Reading a minibinder's interface with a CP4-57 regulatory protein

The surface covered by this binder is a largely helical patch on the prophage CP4-57 regulatory protein from Rhodanobacteraceae, where leucines and other nonpolar residues lie among charged side chains. The binder is a helical chain of 64 residues that meets the patch mainly with its first and third helices.

Target sequence: MPVAPLTSLADLLERELRAGYGSPLIGGEDLRRVLGYASREAMRQAISRGTIPVPVFDVPNRRGKFALTRDVSSWLAQLRLRAAQPNGSQQAHPESGSGNLQKHEELPMDTS

Starting binder: SERKRVQVLDLIPELHERVVAAGGDRRRSQRIGRETLRRHERAGLSRYRHFFVLILRQILKRHQ

The two are predicted to dock like this:
Amino acid sequence: MPVAPLTSLADLLERELRAGYGSPLIGGEDLRRVLGYASREAMRQAISRGTIPVPVFDVPNRRGKFALTRDVSSWLAQLRLRAAQPNGSQQAHPESGSGNLQKHEELPMDTS
Amino acid sequence: SERKRVQVLDLIPELHERVVAAGGDRRRSQRIGRETLRRHERAGLSRYRHFFVLILRQILKRHQ
């Protein structure tokens, strides 16, 4: 049943990420990778500046920052929903290869 | 960049729908998983591979 896209993707992501990490929390390098930060320092800077896209918090006696798997999953689903606006990915008819001769000539871009 | 992350996020619901449609058939589900992983690799999404493989494994495991 194709209900609201945000709910179905967010629920799918939460279910599978919880199962994969074995926890309702994501922290450390797992959190960095899921949020897409290139390095630990990049994520620390985002936390310090308040630009991190989900709530993060400390857990007693554990190092690093944590986020709820649900909050991360909801954020990821919203990213996809915004990028998948109805106009943006409508498609292309099945195309025969009628354009296969449009190799551009090599232009001499000699500016030496 | 963000566009490549969105591409990974597109593959996940497609994978899930196809695996569900396979109705518990292990061979078909594993074929779908391999095809989807190959598409991920061809799209150059290696930065997100760890996240994608984690999800793919859980989806396949749940539906066999």

All structures and outcomes here come from computation, and none has been measured in an experiment. Each mutant is compared with the reference, meaning the best design so far, which at first is the starting binder.

Binder R62, on the third helix, forms a salt bridge with target E16 and lies against the like-charged R15. In which direction does R62H push predicted binding? Sharply downward. The mutant has no reliable docked position. Histidine is shorter and mostly neutral, so it probably loses the salt bridge, and any relief from repulsion by R15 seems too small to compensate.

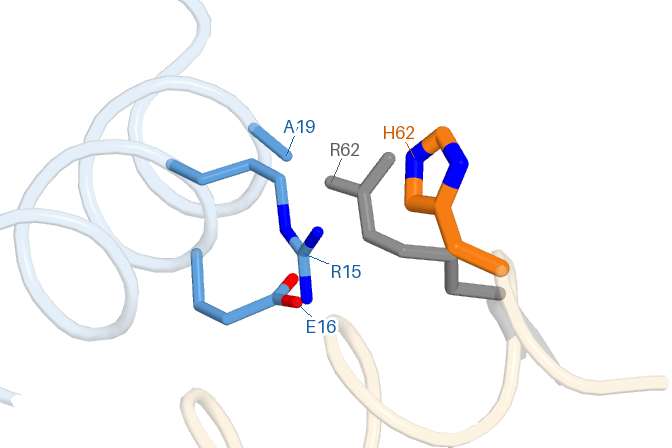
R62H overlaid on the reference pose near target R15, E16 and A19, with the old side chain gray, the new one orange and target residues blue. Dashes in these pictures mark polar contacts in a single prediction; only those that persist from model to model count as bonds in the text.

Binder H16, on the first helix, rests against target L12. What happens to computed affinity when H16Q is introduced? It falls steeply, and the binder finds no convincing placement. Glutamine keeps some polarity, but its flexible chain may be a poor substitute for a flat ring against the leucine.

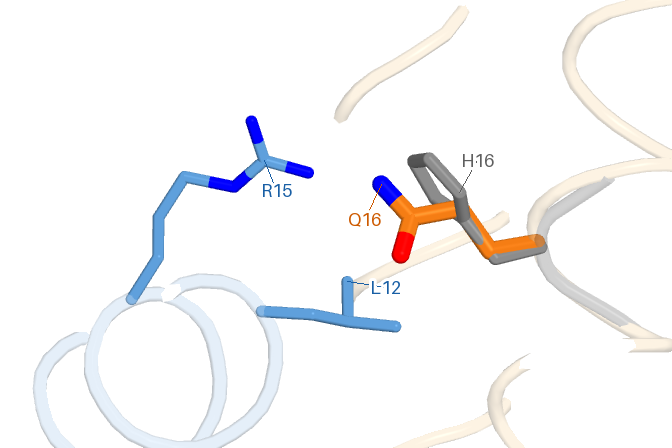
H16Q overlaid on the reference pose near target L12 and R15.

On the third helix, binder L54 nestles against target G20 and Y21. Is the L54R mutant predicted to be a poorer binder than the reference? Yes, much poorer, with no dependable pose. A glycine and a tyrosine offer a snug seat for a compact nonpolar group, which a long, charged arginine probably fits badly.

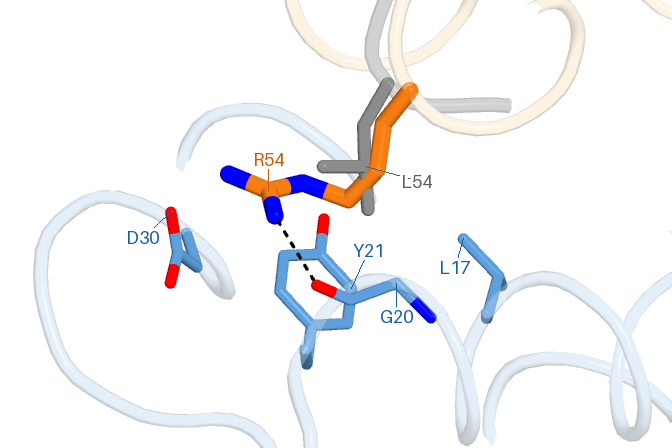
L54R with target L17, G20, Y21 and D30.

Binder E41, on the second helix, makes no lasting contact with the target. Does E41R show enhanced affinity in the prediction? No, it is comparable. The pose shifts, but the arginine also finds no steady partner, which may explain why reversing the charge matters so little. The replacement is not kept.

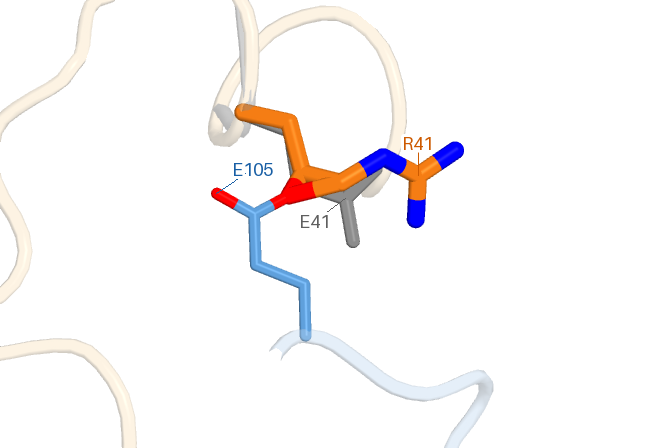
E41R near target E105, with the earlier binder overlaid on the mutant's pose.

Binder L9, on the first helix, presses against target L76 and R80. How does L9E compare with the reference in expected affinity? It falls far short, and no trustworthy complex emerges. Although glutamate might seem a good partner for R80, it would also put a charge against L76, and shielding that charge from water is probably too costly.

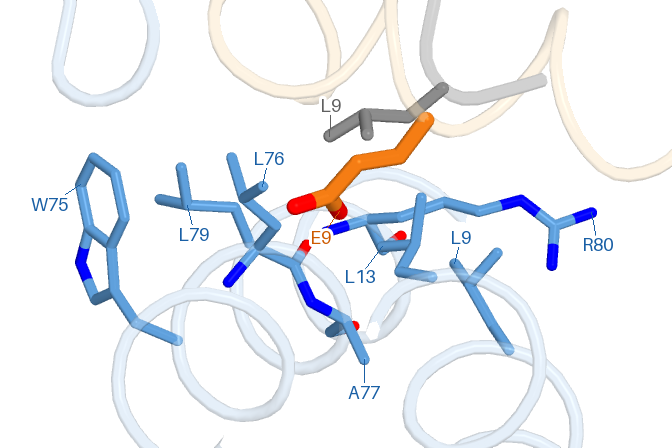
L9E overlaid on the reference pose, with target residues including L13, L76, L79 and R80.

Binder I55, on the third helix, lies against target E16 and L17. Which way does I55R move modelled binding? Far downward, leaving the binding position uncertain. Here too an opposite charge is nearby, but the isoleucine probably serves to cover L17 and the carbon stem of E16, a close fit that arginine would disrupt.

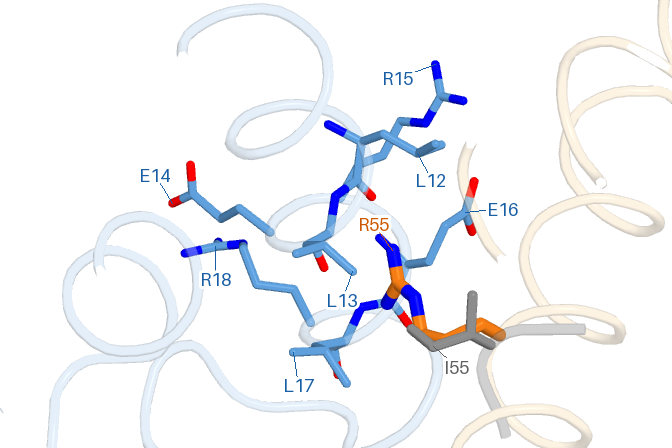
I55R overlaid on the reference pose beside the target stretch from L12 to R18, including E16 and L17.

Binder L54, the neighbor of target G20 and Y21, can also be exchanged for another nonpolar residue. What happens to predicted affinity with L54M? It drops heavily. Methionine touches G20 and Y21 and reaches target L17 as well, but the pose shifts. The contacts alone do not explain the loss. Taken with L54R, it suggests that leucine's compact, branched shape matters beyond its hydrophobicity.

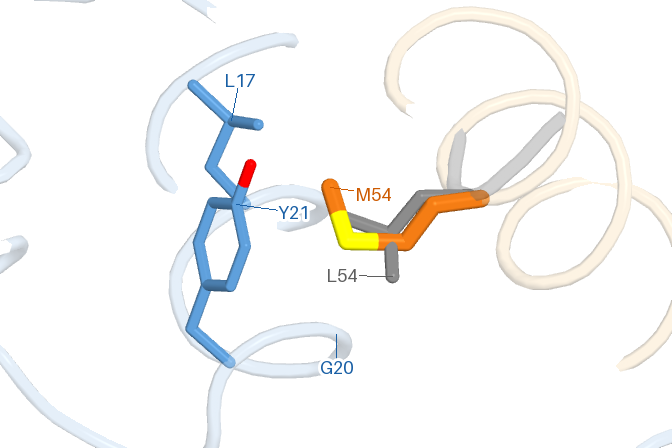
L54M with target L17, G20 and Y21, the earlier binder overlaid on the mutant's pose.

Near the start of the third helix, binder H50 leans on target R33. Is H50R a poorer binder in the model? Yes, by a wide margin, and it does not dock with any certainty. A mostly neutral ring can lie comfortably along an arginine, whereas a second positive charge may be repelled.

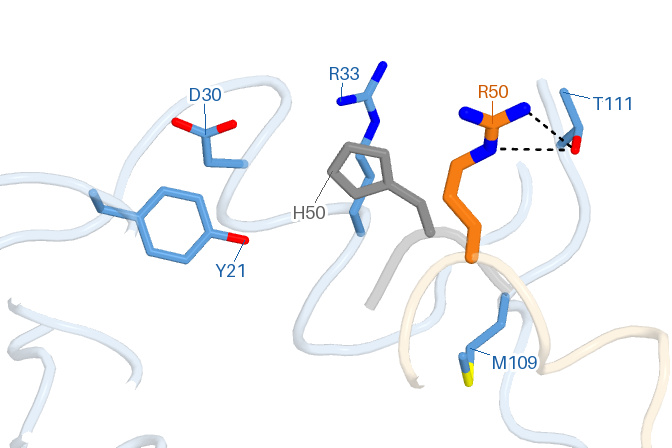
H50R with target residues including Y21, D30 and R33.

Binder I59, on the third helix, touches target E16. Does I59V show enhanced computed affinity? No, it is greatly diminished, with no well-defined pose. Valine is just one carbon smaller, so the result suggests that isoleucine's full reach is needed against E16, though weaker packing within the binder could also contribute.

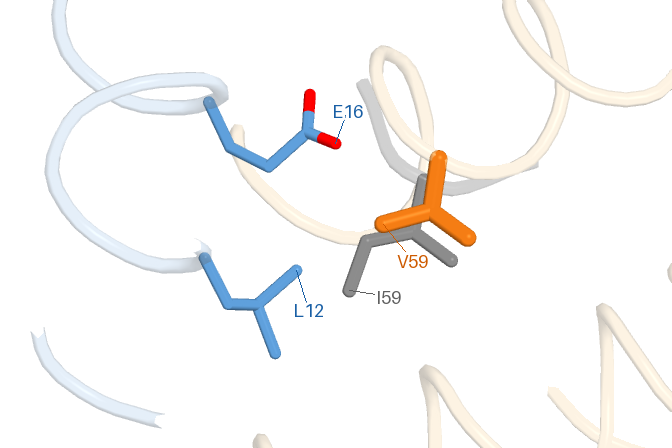
I59V overlaid on the reference pose near target L12 and E16.

Binder Q58, also on the third helix, sits against target E16, A19 and G20. How does Q58E compare in predicted affinity? It falls well below the reference and lacks a credible placement. The shape barely changes, so the likely cause is the new negative charge beside E16.

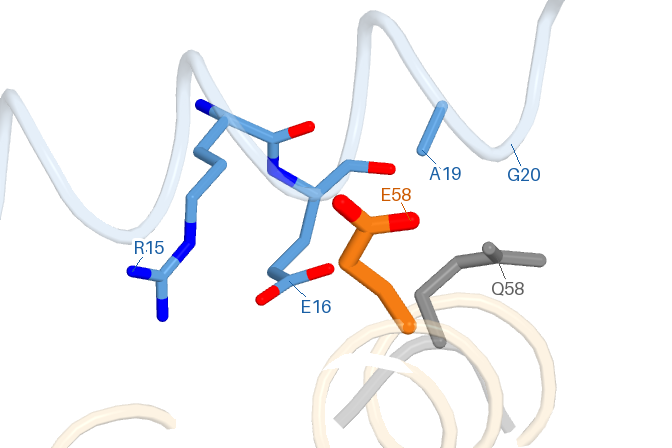
Q58E overlaid on the reference pose near target R15, E16, A19 and G20.

Binder S46 lies in the loop before the third helix and has no stable contact with the target. In which direction does S46G push predicted binding? Upward. The glycine makes no steady contact either, but elsewhere binder R5 gains one with target L79. Glycine allows backbone angles that serine disfavors, so it may ease the turn and help the helices settle, although the contacts cannot establish this. The S46G mutant becomes the reference.

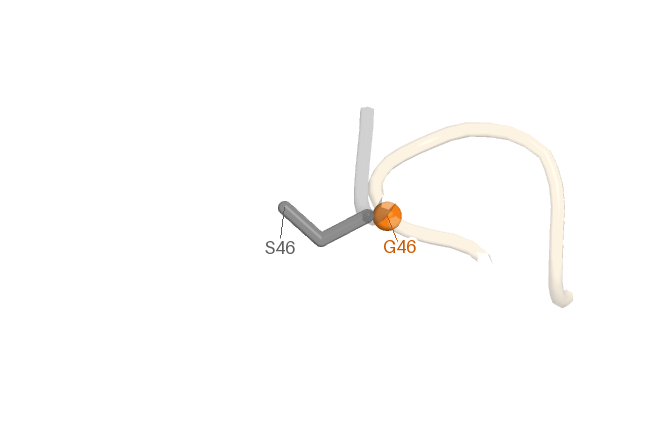
S46G, with no target residue close enough to be drawn.

With G46 in place, binder H16 still rests on target L12. What happens to modelled affinity when H16Q is introduced into this reference? It falls steeply, again without a reliable pose. The same result in two backgrounds strengthens the inference that glutamine cannot supply what the ring does.

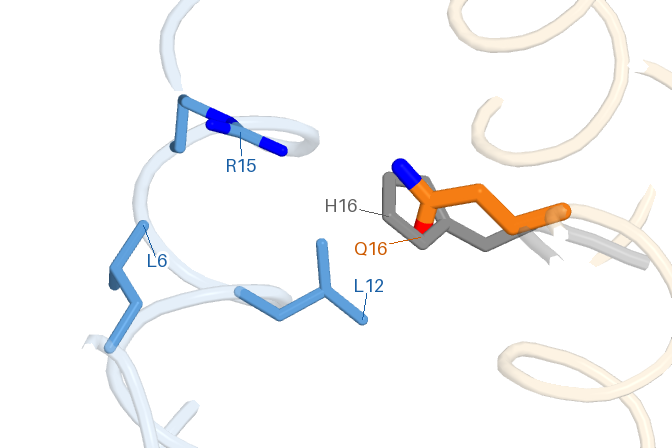
H16Q in the S46G background, with target L6, L12 and R15.

Binder I59 likewise keeps its contact with target E16. Is the I59A mutant expected to bind more poorly than the reference? Yes, far more poorly, and its placement is unresolved. Alanine removes even more of the side chain than valine does, and both results fit a need for nonpolar bulk here.

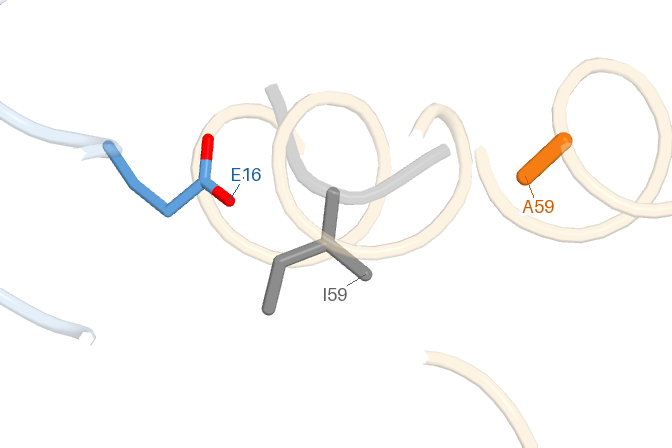
I59A overlaid on the reference pose near target E16.

Binder R5, early in the first helix, hydrogen bonds to the backbone of target L35 and lies along W75 and L79. Does R5M show enhanced predicted affinity? Yes, it does. Methionine gives up the hydrogen bond and the W75 contact, and settles against target L76 and L79. These leucines probably suit an uncharged, flexible side chain well enough to outweigh the loss. The reference now carries R5M/S46G.

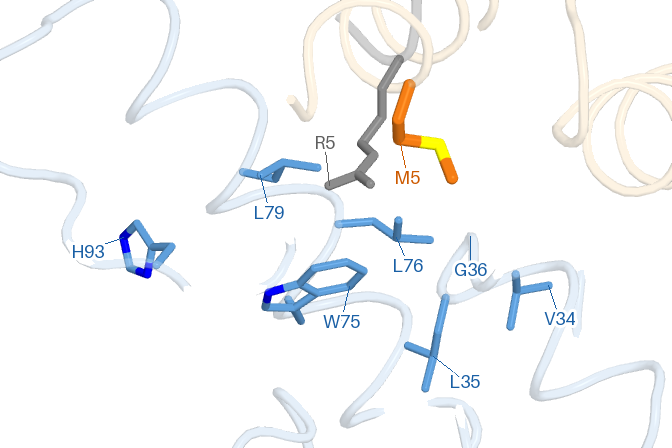
R5M with target residues including L35, W75, L76 and L79.

The partner of binder H16, target L12, is nonpolar, as is isoleucine. How does H16I compare with the reference in computed affinity? It falls far short. Isoleucine still touches L12, but the pose shifts and three contacts disappear: binder I12 with target L13, binder P13 with target L9, and binder I59 with target E16. Since neither glutamine nor isoleucine can stand in for it, the histidine ring may help set how both helices sit on the target.

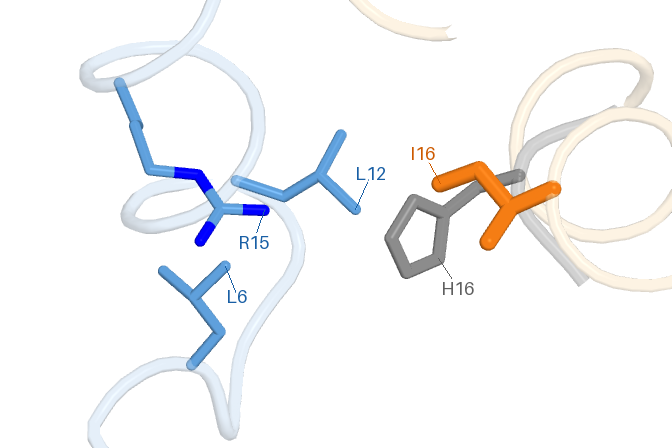
H16I with target L6, L12 and R15.

Binder P13 sits within the first helix and touches target L9. Which way does P13V move predicted binding? Strongly upward. Valine keeps the L9 contact and adds one with target R80. It also restores a backbone NH group, which proline lacks, so a more regular helix and broader packing may both contribute. The reference becomes R5M/P13V/S46G.

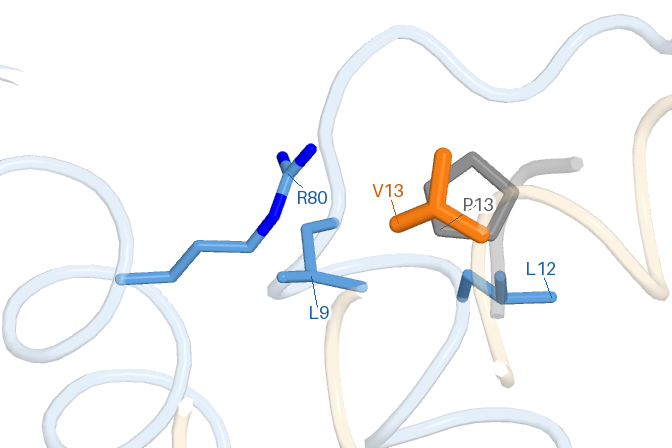
P13V with target L9, L12 and R80.

Binder R3, near the start of the first helix, has no persistent partner on the target. What happens to expected affinity when R3N is introduced? It holds about steady. Asparagine makes no lasting contact either, consistent with a position outside the interface, and the replacement is not kept.

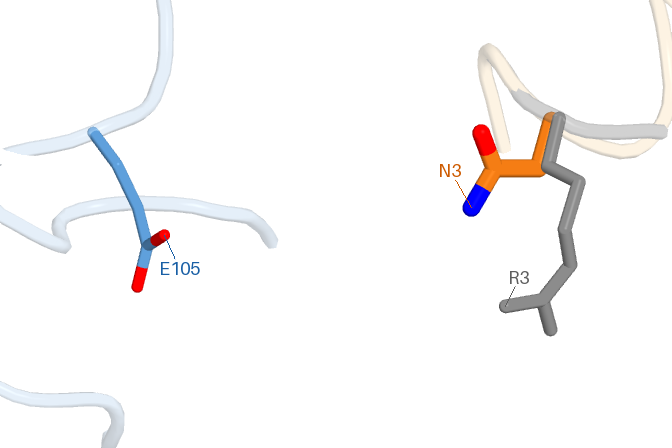
R3N near target E105.

The best design overall is R5M/P13V/S46G, which is predicted to bind far better than the starting binder and has a confidently modelled interface.

Its sequence: SERKMVQVLDLIVELHERVVAAGGDRRRSQRIGRETLRRHERAGLGRYRHFFVLILRQILKRHQ

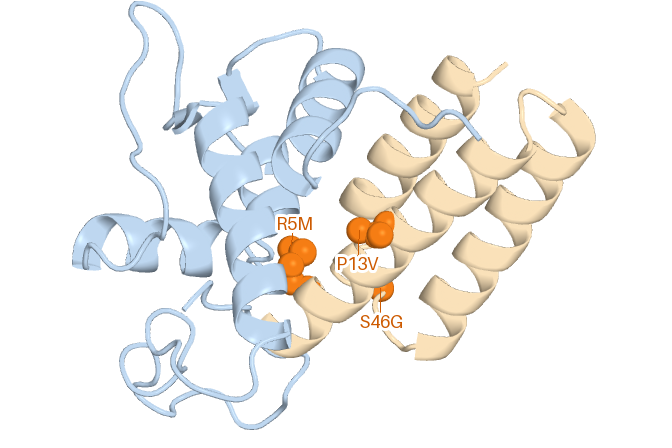
The whole final complex, with the target pale blue, the binder pale orange and the side chains that differ from the start shown as orange spheres.

The predictions favor a binder whose first helix lays nonpolar side chains over the target's leucines. That means methionine at binder position 5 against target L76 and L79, leucine at 9 against L13, L76 and R80, and valine rather than proline at 13 against L9 and R80. Histidine is preferred at binder position 16, against target L6 and L12. Binder D10 forms a salt bridge with target R80, and binder V6, I12 and F51 add nonpolar packing, but these four are never varied, so their importance is inferred from contacts alone.

On the third helix, the predictions favor histidine at 50 beside target R33, leucine at 54 against L17, G20 and Y21, and isoleucine at 55 against E16 and L17. Target E16 is further surrounded by a neutral glutamine at binder position 58, a full-sized isoleucine at 59 and a salt-bridging arginine at 62. Away from the interface, glycine is favored at binder position 46, while 3 and 41 tolerate the replacements tried.

The changes to avoid, by these predictions, are charges at the nonpolar binder positions 9, 54 and 55, like charges facing target R33 or E16, smaller side chains at 59, and loss of H16 or R62. Even a nonpolar exchange such as L54M can be costly, so shape appears to count as much as chemical class.